A site built from helices poses a mixed chemical problem. Its leucines and methionines lie among lysines and glutamates, so a binder has to cover nonpolar surface while leaving each nearby charge either a partner or access to water. Here the site belongs to the bacterial flagellar protein FliT, and the binder is a nanobody.

The target sequence is: MQDQQQFEQLMLQYNQLKNGAEEIKRMIEIEDFDSAMTMLKSRESLFLSCKCMRKYLELTEEQEKELNVLLEELKSLELSNIELLQSGMKQVQMELKRSQQAEKIQQAYDFDESQRGSIINYSD

The starting nanobody is: DVQLVESGGGLVQPGGSLRLSCVASGFIFQLFGLGWVRQAPGKGLEWVSYISRSGDTDYADSVEGRFAISRDNAKNTLYLQMNRLKPEDTAVYYCAKEYIVFGDDPEDSLEIAGQGTQVTVSS

Here is the predicted structure of the unmutated complex.
């Protein structure tokens, strides 16, 4: 009975993590990568808590099977979130680099045009 | 195109110290846990240490209290400070990137990608 209550608490906490993963997915879908990243990091202590509970809780074979179904669902969702978040963040980084290079090229061009304006072109 | 480049190994006397570095590229560093594994001559890979993306650390019993793992997300660099080195610490040390793991120990999900750095502790 007490072991069943502890197992149910563990399942509740893993379901909370799954709900959080769904929220991270929504943040990624609207390209709010900063919020997604913050939420991903803030959940690490709950993952650790679940892991510690699992190590000290002796699960029956049936309980282990039920837990593993939930863990595989959570793993799939977390992997998808990480891949999409990495893709999105890499694209933002690449666009920032392109903008910075374009700005440097424009500044060099503007400077060069200013220097050319100081050089009088006589018919040589 | 994940790249992990280890450095900082060398020959050191027992009781000495070394600081290993691992520079990473090809992935968003801050999204992943990282770790160190080592391979002694004629042995398999042995997990040494782990650091999560939020900075929580864990160590193998054989190195706890002597080694300290850390990360610098701004430099894409993982570190291992190794103190009070013993001949048993002689190995090639590899930096490893976590593949996402739930319900499994971090050492089961660490993937190496570099050539490692040799640490030799000569008595």
């Amino acid at each position: 009975m007490q072991d069943q209550q502890q197992f149910e608490q563990l399942m509740l906490q893993y379901n909370q993590l799954k709900n959080g993963a769904e929220e991270i997915k929504r943040m990624i879908e609207i390209e709010d990568f900063d919020s997604a990243m913050t939420m991903l990091k803030s959940r690490e202590s709950l993952f650790l808590s679940c892991k510690c509970m699992r190590k000290y809780l002796e699960l029956t074979e049936e309980q282990e099977k039920e837990l593993n179904v939930l863990l595989e669902e959570l793993k799939s969702l977390e992997l998808s979130n990480i891949e999409l978040l990495q893709s999105g963040m890499k694209q933002v980084q690449m666009e920032l680099k392109r903008s910075q290079q374009a700005e440097k090229i424009q500044q060099a061009y503007d400077f060069d045009e200013s220097q050319r304006g100081s050089i009088i072109n006589y018919s040589d | 195109d994940v790249q992990l480049v280890e450095s900082g190994g060398g020959l050191v006397q027992p009781g000495g110290s070394l600081r290993l570095s691992c520079v990473a590229s090809g992935f968003i560093f801050q999204l992943f846990g990282l770790g160190w594994v080592r391979q002694a001559p004629g042995k398999g890979l042995e997990w040494v240490s782990y650091i999560s993306r939020s900075g929580d650390t864990d160590y193998a019993d054989s190195v706890e209290g002597r080694f300290a793992i850390s990360r610098d997300n701004a430099k894409n660099t993982l570190y291992l400070q190794m103190n009070r080195l013993k001949p048993e610490d002689t190995a090639v040390y590899y930096c490893a990137k976590e593949y996402i793991v739930f319900g499994d120990d971090p050492e089961d999900s660490l993937e190496i990608a570099g050539q490692g750095t040799q640490v030799t502790v000569s008595s």

All structures and binding effects described here come from computation, and none has been measured. Residues are numbered sequentially along each chain, not by an antibody scheme.

In the starting model, the binder's I28, L31 and F32 lie along the target helix running from I82 to K90. The binder's S52, R53 and S54 gather around target E44, and its F102 rests against target F47, L74, K75 and E78. Each variant is made from, and compared with, the best design so far, which we call the parent.

The combination I28L, F32Y and R53Y is worth a look, because it is predicted to impair binding severely. In the parent, I28 lies against target Q86, M89 and K90, F32 against target I82 and Q86, and R53 forms a salt bridge with target E44. The variant moves a branch point, adds a hydroxyl and removes a positive charge all at once. It has no reliable modelled placement, and we cannot blame any one change.

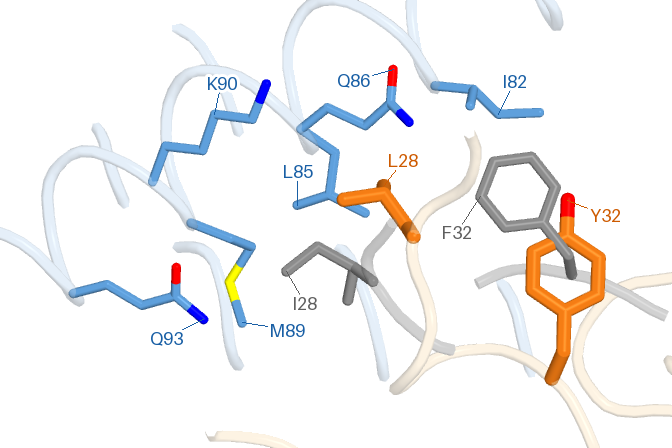
I28L and F32Y are shown near target I82, Q86, M89 and K90, with old side chains gray, new ones orange and target residues blue. In every panel, a dashed line is a polar contact in that particular model; the text goes by what most predictions agree on, which may be fewer bonds.

Relative to the parent, L31T seems in the model to strongly disfavor complex formation. The binder's L31 spans two helices, touching target M37 on one and L85, Q86 and M89 on the other. Threonine is shorter and more polar, so it probably covers this largely nonpolar patch poorly, although the variant's position is too uncertain to show this.

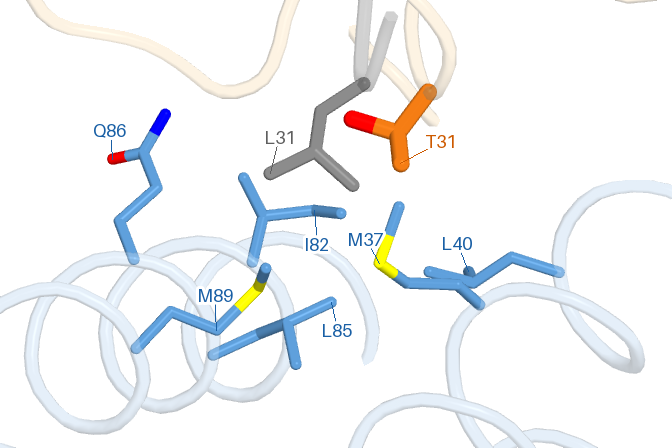
L31T is shown among target M37, L40, I82, L85, Q86 and M89.

For binding to FliT, R53K is predicted to be harmful. The parent's arginine leans on target L40 while pairing with target E44. Lysine keeps the charge, yet the variant yields no dependable pose. Charge alone thus appears insufficient, and arginine's longer reach or flat guanidinium group may matter.

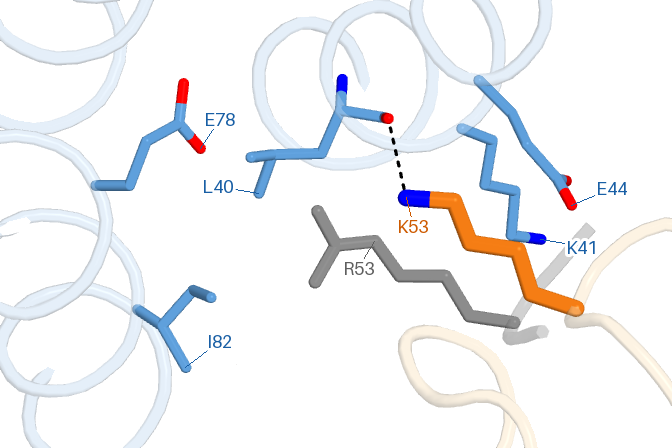
R53K is shown beside target L40, K41 and E44.

The I28W substitution sharply reduces predicted affinity. Besides packing against target Q86, M89 and K90, the binder's I28 hydrogen bonds to that glutamine through its backbone. A bulky indole may not fit while the backbone stays so close, but there is no trustworthy model of the new complex to check this against.

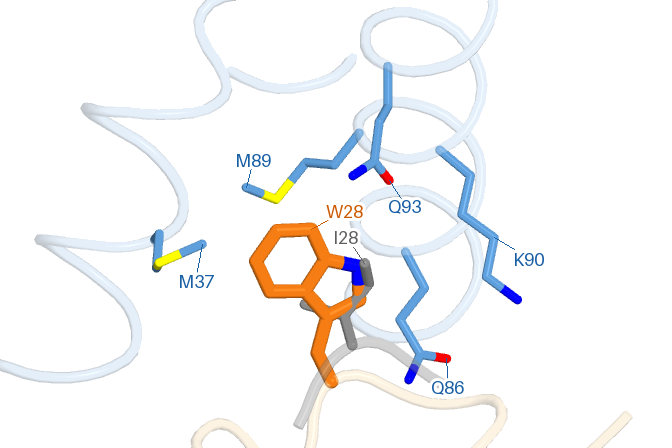
I28W is shown with target Q86, M89, K90 and Q93.

Under D56Y, computed affinity goes up. The binder's aspartate only grazes target L48, whereas tyrosine packs against it. A carboxylate offers a leucine little, and an aromatic ring can shield it from water, which likely explains the gain. D56Y is carried forward in the new parent.

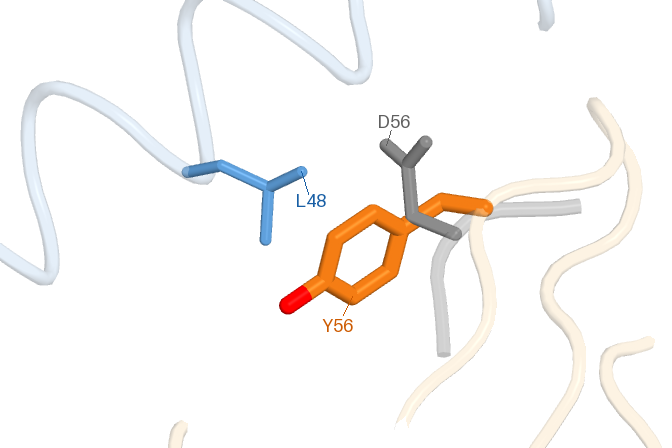
D56Y is shown next to target L48.

For D105W, the predicted consequence for complex formation is a loss. The binder's D105 makes a salt bridge with target K51, which tryptophan exchanges for packing and a backbone hydrogen bond to the same lysine. Elsewhere, binder R53 and I100 gain contact with target L40 and K75 respectively, while binder Q30 leaves target M37. The added packing apparently does not repay the lost charge pair, and D105 stays.

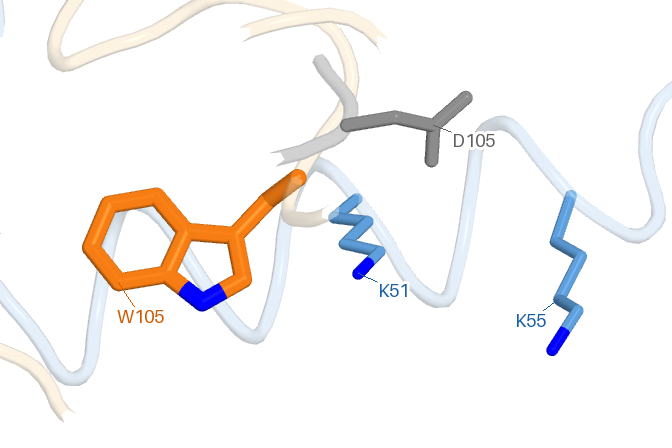
D105W is shown with target K51 and K55.

R53H deserves attention, because it is expected to impair binding greatly. In this parent, R53 again pairs with target E44. Histidine is shorter and mostly uncharged at neutral pH, so it probably cannot take over that role. The variant cannot be placed on FliT with confidence.

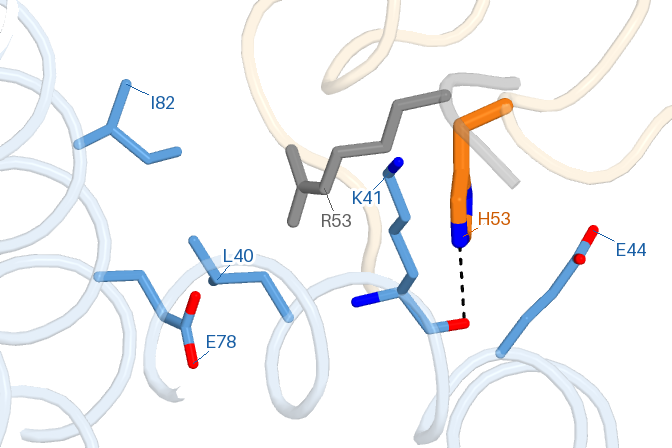
R53H is shown near target L40, K41 and E44.

Compared with the parent, S54A appears to favor complex formation in the model. The binder's serine packs against target K41 and E44 and hydrogen bonds to the glutamate through both side chain and backbone. Alanine keeps only the packing, so the contacts do not explain the gain. Perhaps the hydroxyl costs more to strip of water than its bond returns. S54A joins D56Y in the parent.

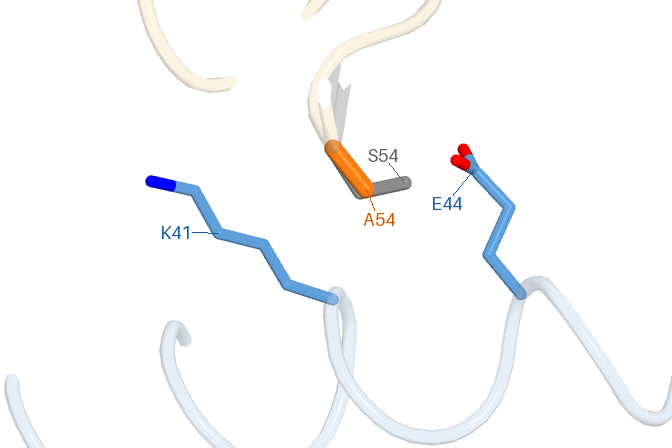
S54A is shown against target K41 and E44.

For predicted binding, F102L is inconsequential. The binder's phenylalanine sits against target F47, L74 and K75, and leucine keeps those neighbors while adding target E78. This patch seems to accept a nonpolar side chain without requiring a ring. With no clear advantage to the change, the parent retains F102.

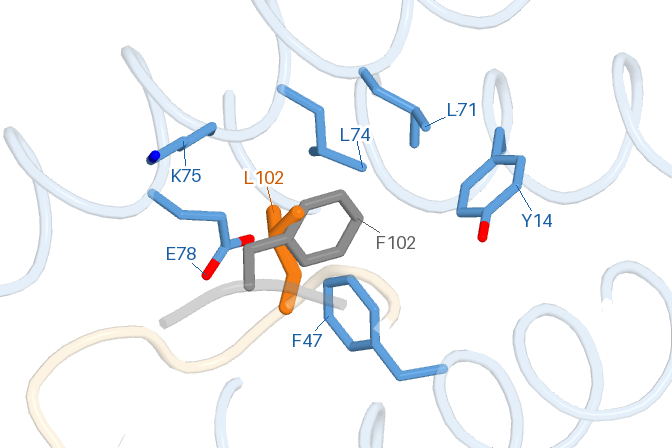
F102L is shown among target F47, L74, K75 and E78.

Together, the F32Y, R53H and A54L substitutions greatly reduce modelled affinity. In the parent, F32 touches target I82 and Q86, R53 now lies along target L40 and K41, and A54 meets target K41 and E44. No credible arrangement emerges for the variant. R53H is already damaging alone in an earlier parent and may suffice here, so we learn little about the other two changes.

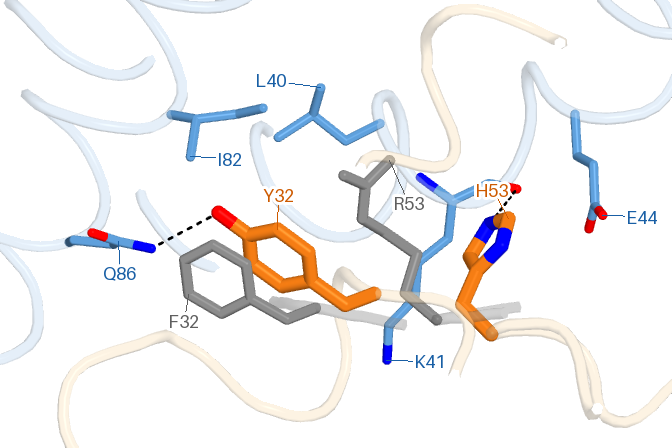
R53H and F32Y are shown with target L40, K41, E44, I82 and Q86.

Under I28L, predicted affinity goes down steeply. Leucine preserves the backbone hydrogen bond to target Q86 and the packing against target Q86 and M89, but loses target K90. Binder R53 also slips off target K41, while binder Y56 gains target E44. These modest shifts hardly account for so large a loss. Isoleucine branches nearer the backbone than either leucine or tryptophan, and that shape may help to set the loop.

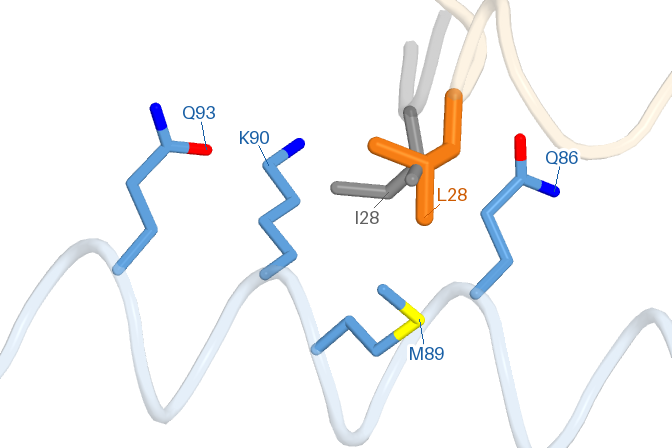
I28L is shown beside target Q86, M89, K90 and Q93.

With L31Y, the computed consequence for complex formation is a large loss. The parent's L31 nestles among target M37, I82, L85 and Q86, whereas the variant's contacts cannot be assigned reliably. Tyrosine is plausibly too long and rigid for this space. Since the smaller threonine also fares badly, the position seems to need a close nonpolar fit.

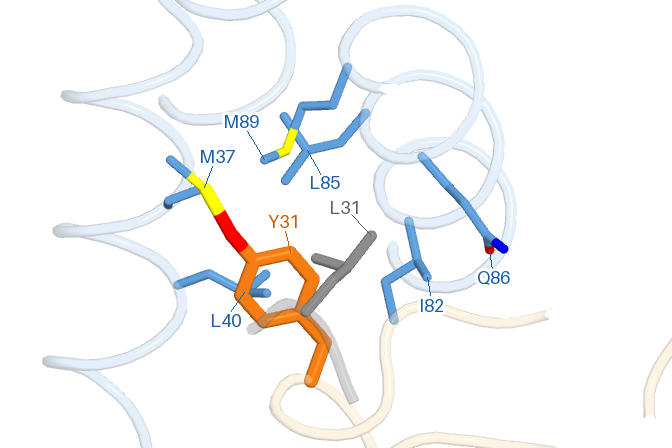
L31Y is shown among target M37, I82, L85, Q86 and M89.

R53E merits a look, because it is predicted to weaken binding drastically. Where the binder's arginine packs along target L40 and K41, glutamate only brushes them and target R43. Binder Q30 also loses target M89, and binder D104 loses its backbone hydrogen bond to target K51. A shorter side chain that brings negative charge near target E44 may unsettle the interface well beyond its own position.

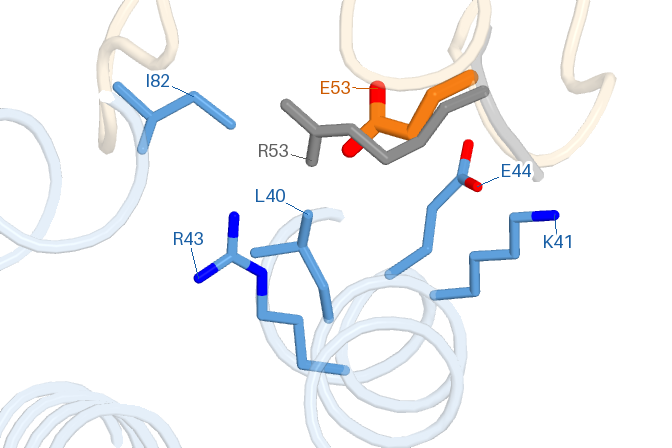
R53E is shown near target L40, K41, R43 and E44.

Relative to the parent, G26Q seems to leave modelled complex formation unaffected. The binder's glycine makes a backbone hydrogen bond to target K90, a residue that glutamine scarcely reaches, and binder R53 loses contact with target K41. That hydrogen bond therefore looks dispensable, perhaps because water can replace it. The parent is unchanged.

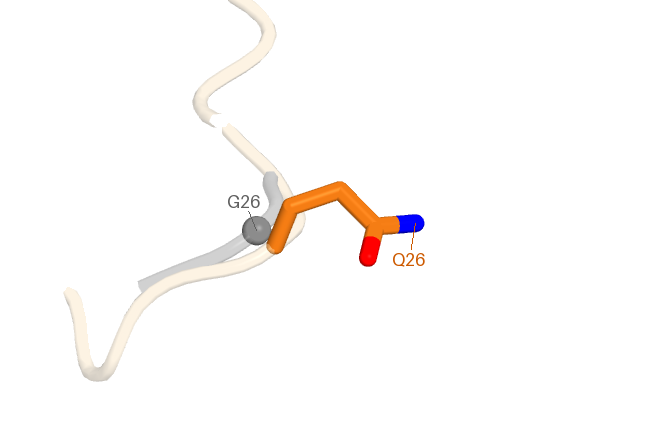
G26Q is shown alone, with no target residue close enough to draw.

For binding to FliT, L31H is expected to be very harmful. Leucine's packing against target M37, I82, L85 and Q86 gives way to a complex with no well-defined geometry. Histidine, threonine and tyrosine differ in size, but each alters the shape and brings a polar group into a mostly hydrocarbon setting, which may be their shared problem.

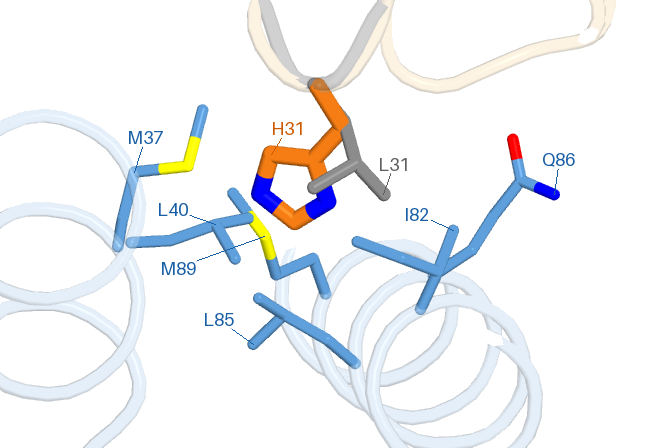
L31H is laid onto the earlier design's pose, among target M37, I82, L85, Q86 and M89.

The combined F32V, R53Y and F102I substitutions reduce predicted affinity by a wide margin. They remove the binder's ring from target I82 and Q86, its arginine from target L40 and K41, and another ring from target F47, L74 and K75. Where the replacements sit is unresolved. Losing R53 is a reasonable suspect given the single changes there, but this variant isolates none of the three.

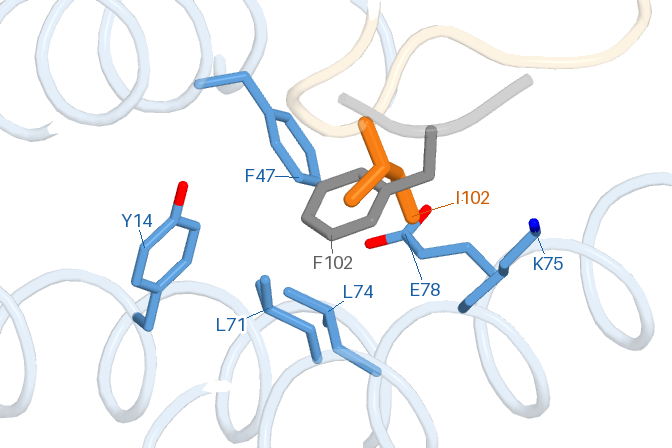
F102I is shown with target F47, L74, K75 and E78.

Under G26N, D58E and F102L together, computed affinity rises, and all three changes are kept. The binder's N26 gives up the backbone hydrogen bond to target K90. Its D58 has no consistent partner, whereas E58, longer by one methylene, forms a salt bridge with target K51. Binder L102 adds target E78 to the phenylalanine's contacts, and binder Y56 gains target E44. Because F102L alone is neutral, as is a different amide at position 26, the new salt bridge is the most appealing explanation, though D58E is never tested alone.

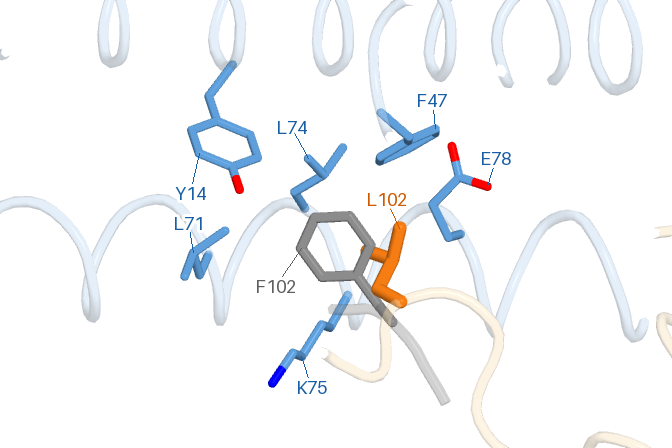
F102L is shown surrounded by target Y14, F47, L71, L74, K75 and E78.

This variant is the best design overall, carrying G26N, S54A, D56Y, D58E and F102L. It is predicted to bind far better than the starting nanobody, and its interface is modelled with moderate confidence.

Its sequence is: DVQLVESGGGLVQPGGSLRLSCVASNFIFQLFGLGWVRQAPGKGLEWVSYISRAGYTEYADSVEGRFAISRDNAKNTLYLQMNRLKPEDTAVYYCAKEYIVLGDDPEDSLEIAGQGTQVTVSS

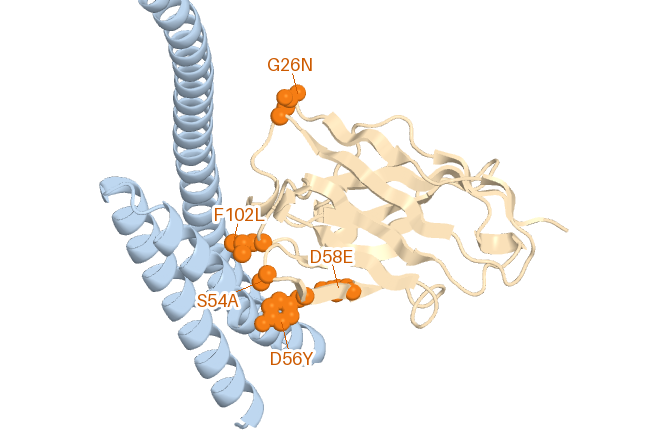
The whole final complex is shown with FliT pale blue, the nanobody pale orange and the side chains that differ from the start as orange spheres.

The predictions favor a binder with closely fitted aliphatic side chains on the target patch formed by M37 and the helix from I82 to K90: isoleucine at binder position 28 and leucine at 31. The binder's F32 packs beside them, though its own importance is not isolated. Near target L40, K41 and E44, they favor arginine at binder position 53 and alanine over serine at 54, with tyrosine at 56 to cover target L48. Binder position 102 accepts either phenylalanine or leucine against target F47 and L74, and position 26 appears tolerant. Around target K51 the models favor acidic partners, namely the binder's D105 and, less certainly, E58, while its D104 pairs with target R54.

The changes to avoid, by these predictions, are reshaping or enlarging the binder's I28, putting polar or aromatic side chains at 31, replacing R53 even with lysine, and trading the charge at 105 for aromatic bulk.